The target is a HIT domain-containing protein from Chloroflexota.

Target sequence: MISSSQAMNSCVTIFSEGSFAEEAYMTDFSPLEDGTFVSVLNGDAPGTVIARDVIKRFAIIECLHPEAAVHWLAIPYEPVPSIEELEKNDRERFLGLMDFAVSEAKSRADEYPALAQGFTIKFHFGAYETVPHAKLHILSSE

Starting binder sequence: MPPRARTLARLLKRYLSPNTRIYIQTPAGRYELDRNGRPILLERGAPEEDDDEDISVTIRFRLPR

This is the structural model for those sequences.
């Protein structure tokens, strides 16, 4: 729970996930940030990871409250506060994430028939964005 | 359409396939981009300043099958 973990980061973790999500030879993962999506990627919070690109450091996770038969979030591993900040500060990274989202949605149409007729990429700047981690929404046409 | 949304629209239209349909929502209105990246007003929003920072972008990809 995001609001609960904010409070617990500043004071005390009541029922432990612990802070040791990092494996011995993986230096870039769990200890960097305690955001909701980072915790899902590290296995420290519930969530489903659909895809990873470990070289480019992108991932796709399932949206918890889907608006379509497929509703995924394409995210960078790093917890950039918003997709707006990503676009502003690193245009190439923003466009790379877009390519990743499109490529993964296209490649998975056989496994996910709802994607076969097409899909939507959606993102928000400013007040429309609610979770503080850069993300592109992938939504099936249905 | 506010200037920030116009800059984003041009980036997306240059980068994405001409076959995609791109919609932009701001408090000033909802727009679809034409093939040259120019906004076509679909629905007028509330009156406001040009410097609105709130943008929602929807990009539709149609697959050939």
């Amino acid at each position: 729970m995001i609001s609960s973990s904010q409070a617990m980061n500043s004071c005390v973790t009541i029922f432990s996930e612990g802070s040791f999500a990092e494996e011995a030879y993986m230096t870039d993962f769990s200890p960097l940030e305690d955001g909701t999506f980072v915790s899902v990627l590290n296995g420290d919070a519930p969530g489903t990871v659909i895809a990873r690109d470990v070289i480019k450091r992108f991932a796709i996770i399932e949206c918890l409250h889907p608006e379509a038969a497929v509703h995924w979030l394409a995210i960078p591993y790093e917890p950039v506060p918003s997709i707006e900040e990503l676009e502003k500060n690193d245009r190439e990274r923003f466009l790379g994430l877009m390519d990743f989202a499109v490529s993964e949605a296209k490649s998975r149409a056989d496994e996910y028939p709802a994607l076969a007729q097409g899909f939507t990429i959606k993102f928000h700047f400013g007040a429309y964005e609610t979770v503080p981690h850069a993300k592109l929404h992938i939504l099936s046409s249905e | 359409m506010p200037p920030r949304a116009r800059t984003l629209a041009r980036l997306l239209k240059r980068y994405l396939s001409p076959n995609t349909r791109i919609y932009i929502q701001t408090p000033a209105g909802r727009y679809e981009l034409d093939r040259n990246g120019r906004p076509i007003l679909l629905e007028r929003g509330a009156p406001e300043e040009d410097d609105d920072e709130d943008i929602s972008v929807t990009i539709r990809f149609r697959l050939p099958r």

All structures here are predicted, and each effect on binding is judged from those models rather than measured.

What does L12Y/Y15E/T26V/S56Y do to the starting binder, the first parent? Its helix residue L12 grazes the target's M98 and F123, while Y15 lies against L95 and D99 and hydrogen-bonds to both. Strand residue S56 hydrogen-bonds to the target's H124 and touches Y128; T26 has no stable contact.

The variant ranks far worse and is dropped. It has no reliable pose, so no mutation can be singled out, though a glutamate near the target's D99 could be repelled.

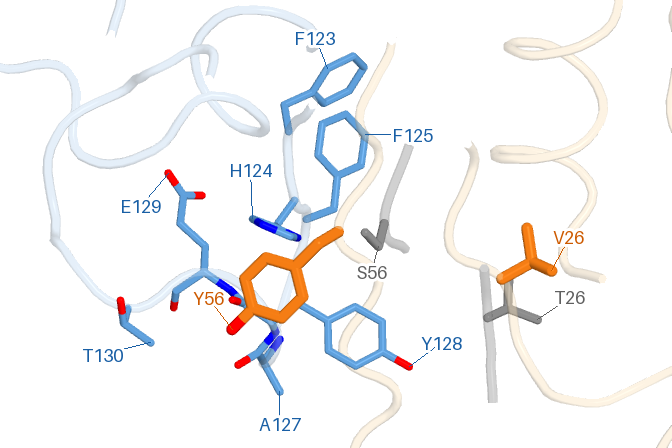
S56Y and T26V laid onto the parent's pose near target H124, F125 and Y128, with old side chains gray, new ones orange and target residues blue. Throughout, dashed lines are the polar contacts of just the one model drawn; the text goes by what most predictions agree on, which may be fewer bonds.

How does D54S fare? The binder's D54, in the loop before its interface strand, hydrogen-bonds to the backbone of the target's A127 and rests against Y128.

Predicted affinity is higher, and this becomes the parent. Serine only brushes the target's F125, G126 and Y128, so added contact does not explain the gain. A small, neutral residue may simply cost less to bring against this loop than a charged one.

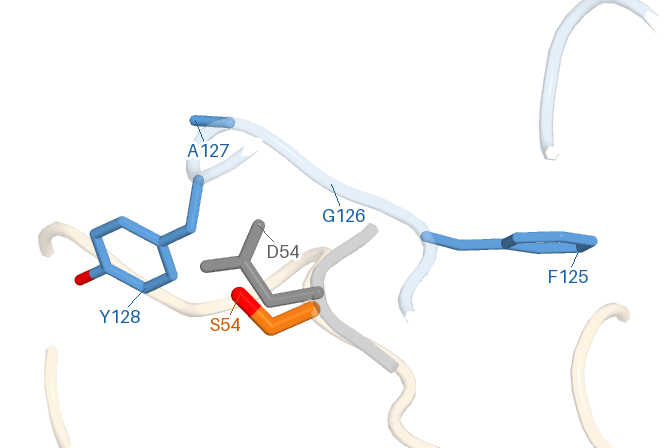
D54S beside target F125, G126, A127 and Y128.

What follows from L11Q/Y15R/I59L? Binder L11 sits against the target's R91 and L95, and Y15 against L95 and D99. I59 touches the target's M98 and pairs with I121 through the backbone.

The ranking hardly moves, so the parent stays. Q11 keeps only the target's R91, R15 forms salt bridges with E92 and D99, and L59 adds side-chain contact with I121. Better charge pairing may offset lost nonpolar contact.

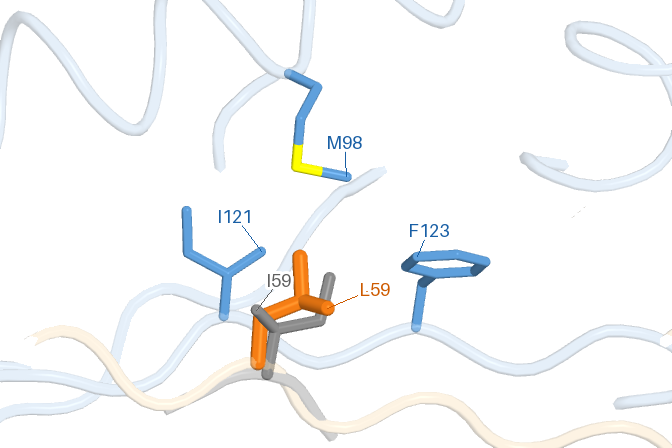
I59L among target M98, I121 and F123.

What about L11W/I59V/L63W/R65W? Binder L11 and I59 touch the target's R91/L95 patch and M98, respectively. L63 lies on the target's K106, G118 and F119, and R65 has no lasting partner.

This step is a predicted loss and is discarded. W11 adds the target's E87 and F94, but V59 loses M98. W63 shifts to Q117, while W65 takes over leucine's former site. The rearranged tail or the shorter residue at 59 may outweigh the added contacts.

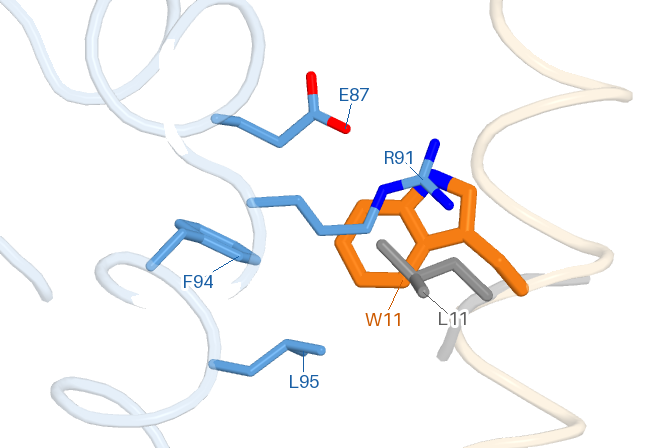
L11W against target E87, R91, F94 and L95.

Where does L11M/Y15N/R62K lead? Binder L11 and Y15 share the target's L95, with L11 also on R91 and Y15 bonded to the L95 backbone. R62 skims the target's Q117 and G118.

Predicted affinity is about the same, and the parent is kept. M11 meets the target's E87, R91 and F94, N15 touches only L95, and K62 skims G118. Tyrosine's hydrogen bond appears dispensable in this combination.

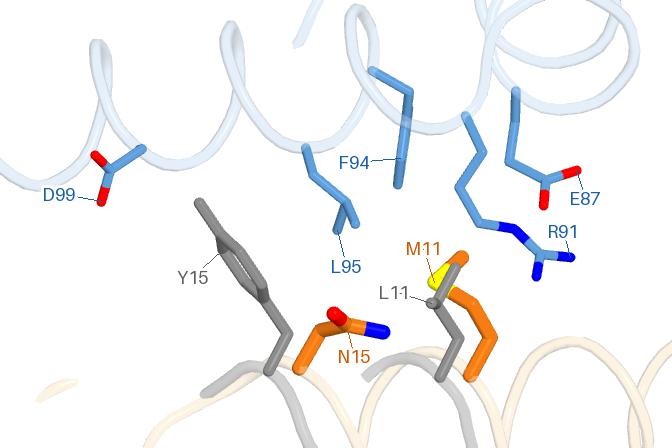
L11M and Y15N near target E87, R91, F94, L95 and D99.

What is the effect of R4T/T7V/L11V/R65D? Binder R4 forms a salt bridge with the target's E84, and L11 touches R91 and L95. T7 and R65 have no regular partners.

The modelled interface deteriorates, and the variant is set aside. T4 touches the target's F125 instead of E84, V11 loses L95, V7 just reaches R91, and D65 stays free. Binder S56 also loses its bond to H124. Shortening residues 4 and 11 plausibly loosens the helix's hold, though neither change is isolated.

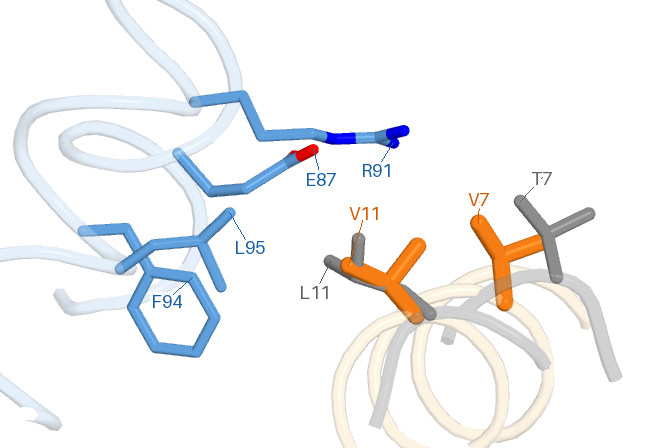
L11V and T7V near target E87, R91, F94 and L95.

How does T7A/E32Q/S56E/R65Q compare? Of these binder residues, only S56 has a persistent contact, its hydrogen bond to the target's H124.

It ranks level with the parent and is not adopted. E56 keeps that bond and lies along the target's K122 and H124, Q65 grazes A116, and A7 and Q32 remain free. The extra contact seems to add little.

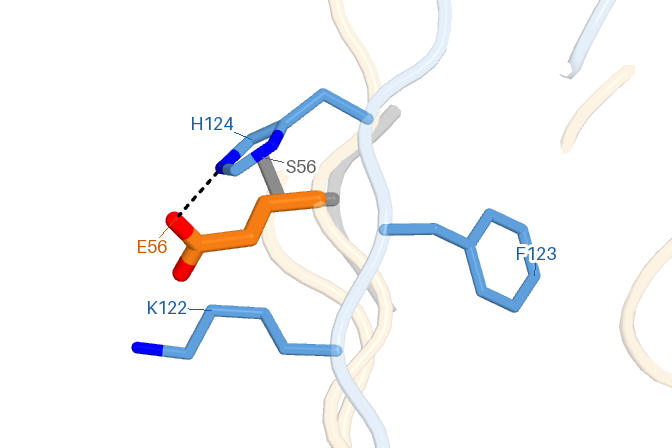
S56E beside target K122, F123 and H124.

What happens with P2S? The binder's P2, just before the helix, makes no consistent target contact.

The step is computed to be neutral, leaving the parent in place. Serine finds no partner either, which probably explains the indifference.

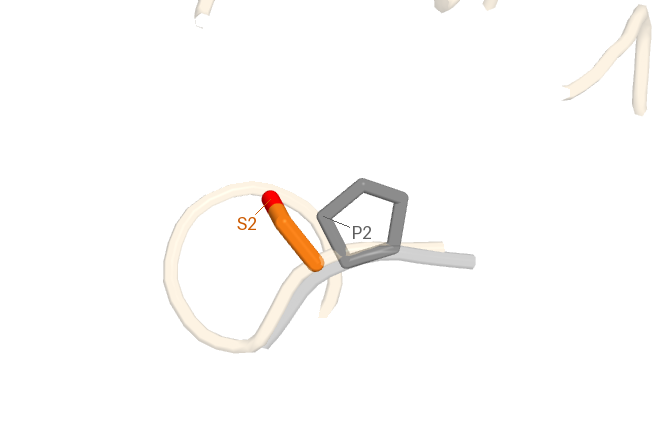
P2S, with no target residue close enough to draw.

And S56E on its own, replacing the binder serine that hydrogen-bonds to the target's H124?

There is no appreciable predicted change, and the parent stands. Glutamate again keeps the bond and touches the target's K122 and H124. On this probably exposed side of the strand, the cost of shedding water may cancel any benefit.

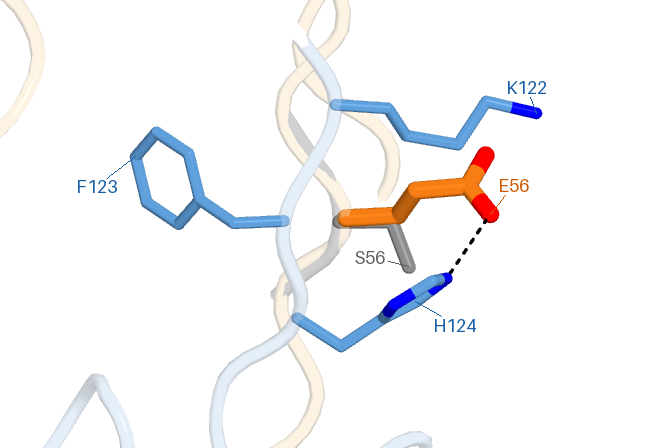
S56E alone, near target K122, F123 and H124.

What comes of I55R/R60K/F61M? Binder I55 and F61 pair by backbone with the target's F125 and F119 and also rest against them, F61 additionally reaching V102 and I121. R60 lightly touches the target's F119 and T120.

The ranking is essentially unchanged, so nothing is carried forward. R55 adds the target's G126, K60 behaves like arginine, and M61 loses I121. The salt bridge from binder R4 to E84 disappears too. Backbone pairing survives at both positions, which may explain the tolerance.

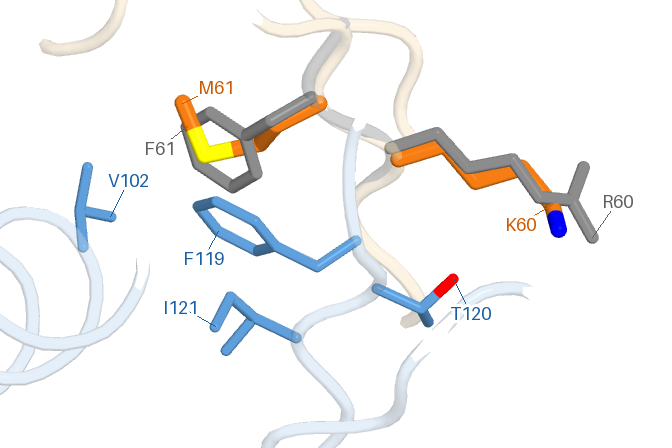
F61M and R60K near target V102, F119, T120 and I121.

What does R60I do, given the binder arginine's light contact with the target's F119 and T120?

Predicted affinity holds steady, and the parent remains. Isoleucine touches the same residues just as lightly, and binder L63 gains a backbone bond to the target's Q117. Position 60 seems to need no charge.

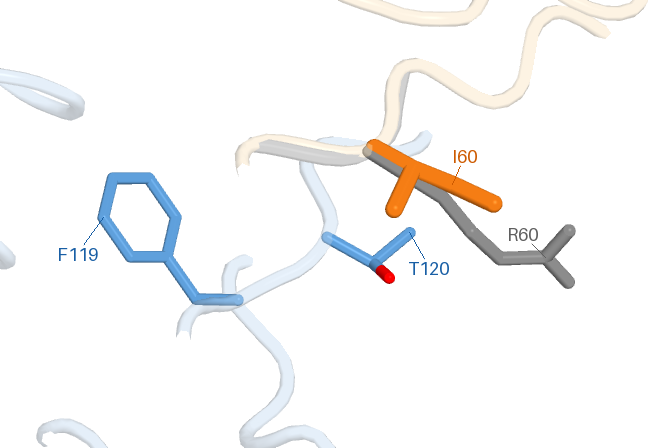
R60I beside target F119 and T120.

How does L12E turn out? The binder's L12 only brushes the target's M98 and F123.

It is computed to be unfavorable and is rejected. Glutamate makes no stable contact, and the helix's contacts shift: binder L8 loses the target's F123, L11 loses R91 and Y15 trades L95 for M98, while R14 gains L95 and a salt bridge to D99. Leucine probably helps seat the helix in nonpolar surroundings that suit a charge poorly.

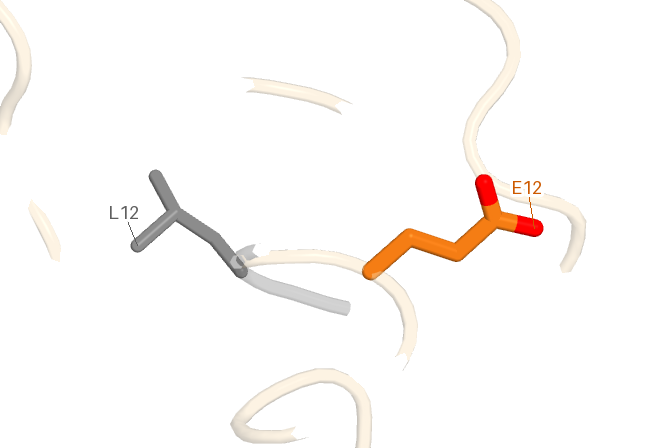
L12E with the old binder laid onto the new pose and no target residue close enough to draw.

What results from D34R/S56E/T58S? Binder D34 has no target partner, S56 hydrogen-bonds to the target's H124, and T58 skims T120, I121 and K122.

The modelled interface improves, making this the new parent. R34 stays free, E56 lies on the target's K122 and H124, and S58 skims the same residues as before. Binder L63 gains a backbone bond to Q117, Y15 moves from L95 to M98, and I59 loses M98. Since S56E alone was neutral, the other mutations or the combination probably matter, but the contacts do not show how.

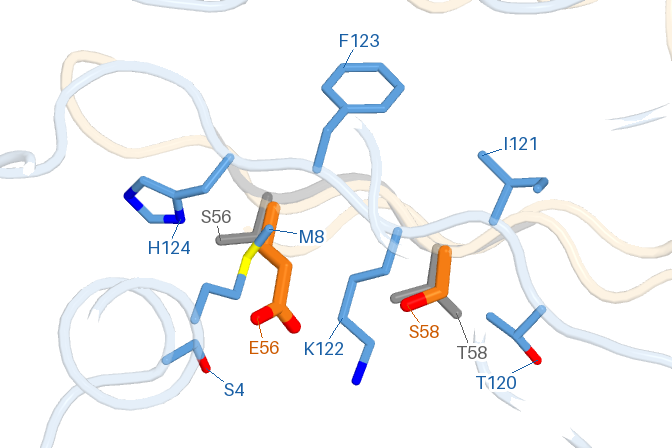
S56E and T58S near target S4, M8, T120, K122 and H124.

How does Y23F/S58D/R65Q fare? Binder Y23 has no steady partner, S58 grazes the target's T120 to K122, and R65 grazes A116.

Neither a gain nor a loss is predicted, and the parent is retained. D58 settles against the target's T120 and K122, binder E56 forms a salt bridge with K122, Q65 brushes Q117, and F23 stays free. More acidic contact with this lysine apparently brings little.

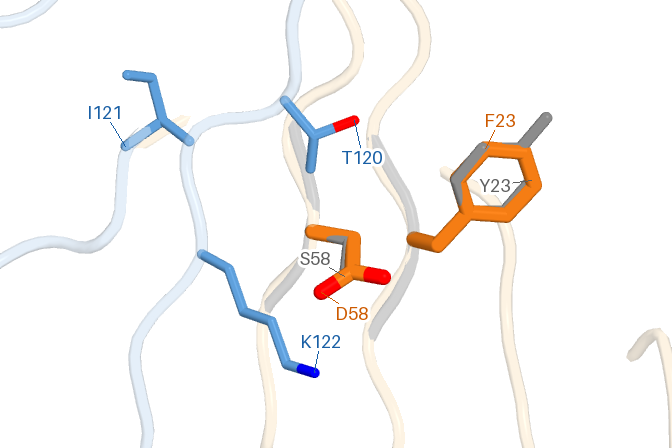
S58D and Y23F, with target T120, I121 and K122.

What about I59F? In this parent, the binder's I59 holds the target only through backbone pairing with I121.

Predicted affinity is far lower, and the mutation is dropped. The ring reaches the target's M98 and I121, but binder L63 loses G118 and its backbone bond to Q117. Leucine was tolerated here in a combined step, so the rigid, bulkier ring may wedge the strand out of position.

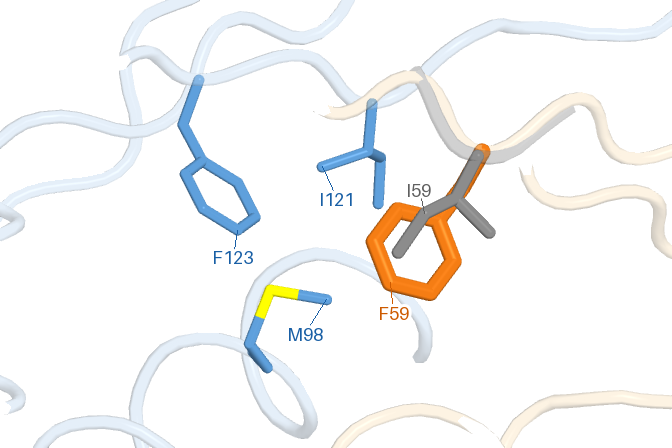
I59F among target M98, I121 and F123.

What is the effect of E56Q? The binder's E56 lies along the target's K122 and H124.

The variant ranks about the same and is not kept. Glutamine retains the target's H124 and loses K122, suggesting that the negative charge is not essential.

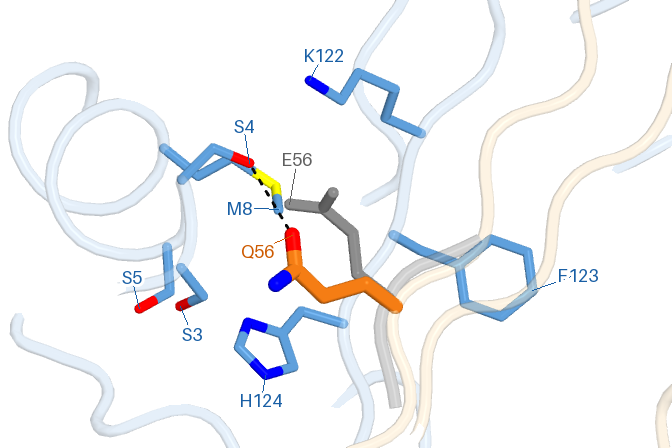
E56Q near target S4, M8, K122 and H124.

Where does T7A/P47A/S54T/R65Q lead? Binder T7 and P47 lack stable contacts, S54 now hydrogen-bonds to the target's H124, and R65 grazes A116.

This is a predicted gain, and all four mutations pass into the parent. T54 rests on the target's G126, while A7, A47 and Q65 have no steady partners. T7A and R65Q appeared in earlier neutral steps, which points tentatively to threonine's added methyl or a change in the loop at 47.

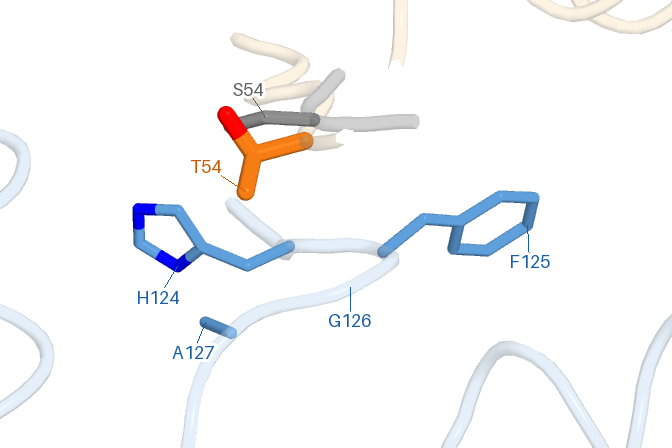
S54T beside target H124, F125, G126 and A127.

What follows from L8M/R14A/E43W/I55T? Binder L8 lies on the target's F123 and F125, R14 on L95, and I55 both touches and pairs with F125. E43 has no target contact.

The variant ranks worse, so the parent stays. M8 spreads onto the target's E84, E87 and F94, T55 keeps F125, A14 loses L95, and W43 stays free. Binder Y15, T54 and L63 lose their respective contacts with M98, G126 and Q117. Weaker nonpolar packing could be responsible, but the mutations cannot be separated.

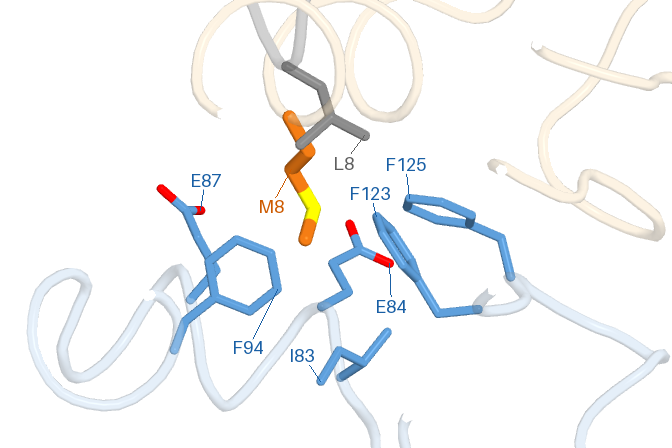
L8M near target E84, E87, F94, F123 and F125.

The best design combines T7A/D34R/P47A/D54T/S56E/T58S/R65Q. It ranks far better than the start, and its interface is predicted with confidence.

Final binder sequence: MPPRARALARLLKRYLSPNTRIYIQTPAGRYELRRNGRPILLERGAAEEDDDETIEVSIRFRLPQ

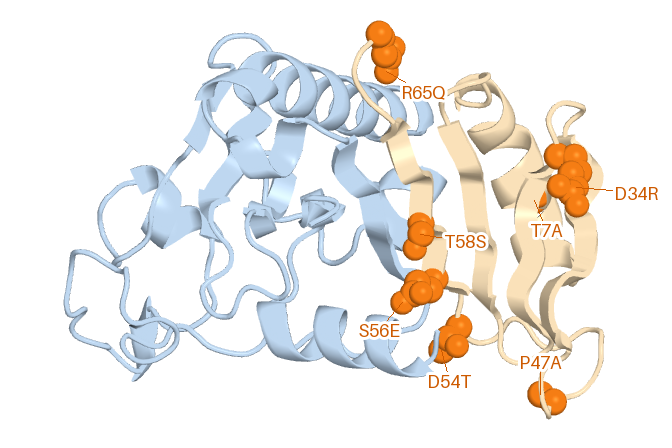
The final complex, with the target pale blue, the binder pale orange and side chains that differ from the start as orange spheres.

The predictions favor a binder that pairs a strand with the target's edge and lays a helix alongside. Binder I55, V57, I59, F61 and L63 make backbone bonds to the target's F125, F123, I121, F119 and Q117, respectively. These positions carry nonpolar side chains in the best design, with a moderately sized aliphatic residue preferred at 59. Position 54 favors small, neutral serine or threonine, while 56 accepts serine, glutamate or glutamine beside the target's H124.

On the helix, the models favor keeping leucines at 8, 11 and 12, facing the target's nonpolar surface around F94, L95, M98, F123 and F125. Binder R4 and Y15 supply polar links to the target's E84 and D99, though some variants lose such links without a predicted cost.

The clearest things to avoid are phenylalanine at 59 and glutamate at 12. Combinations that crowd the tail with tryptophans or shorten the helix's contact residues also rank worse, and extra contacts alone are a poor guide to higher predicted affinity.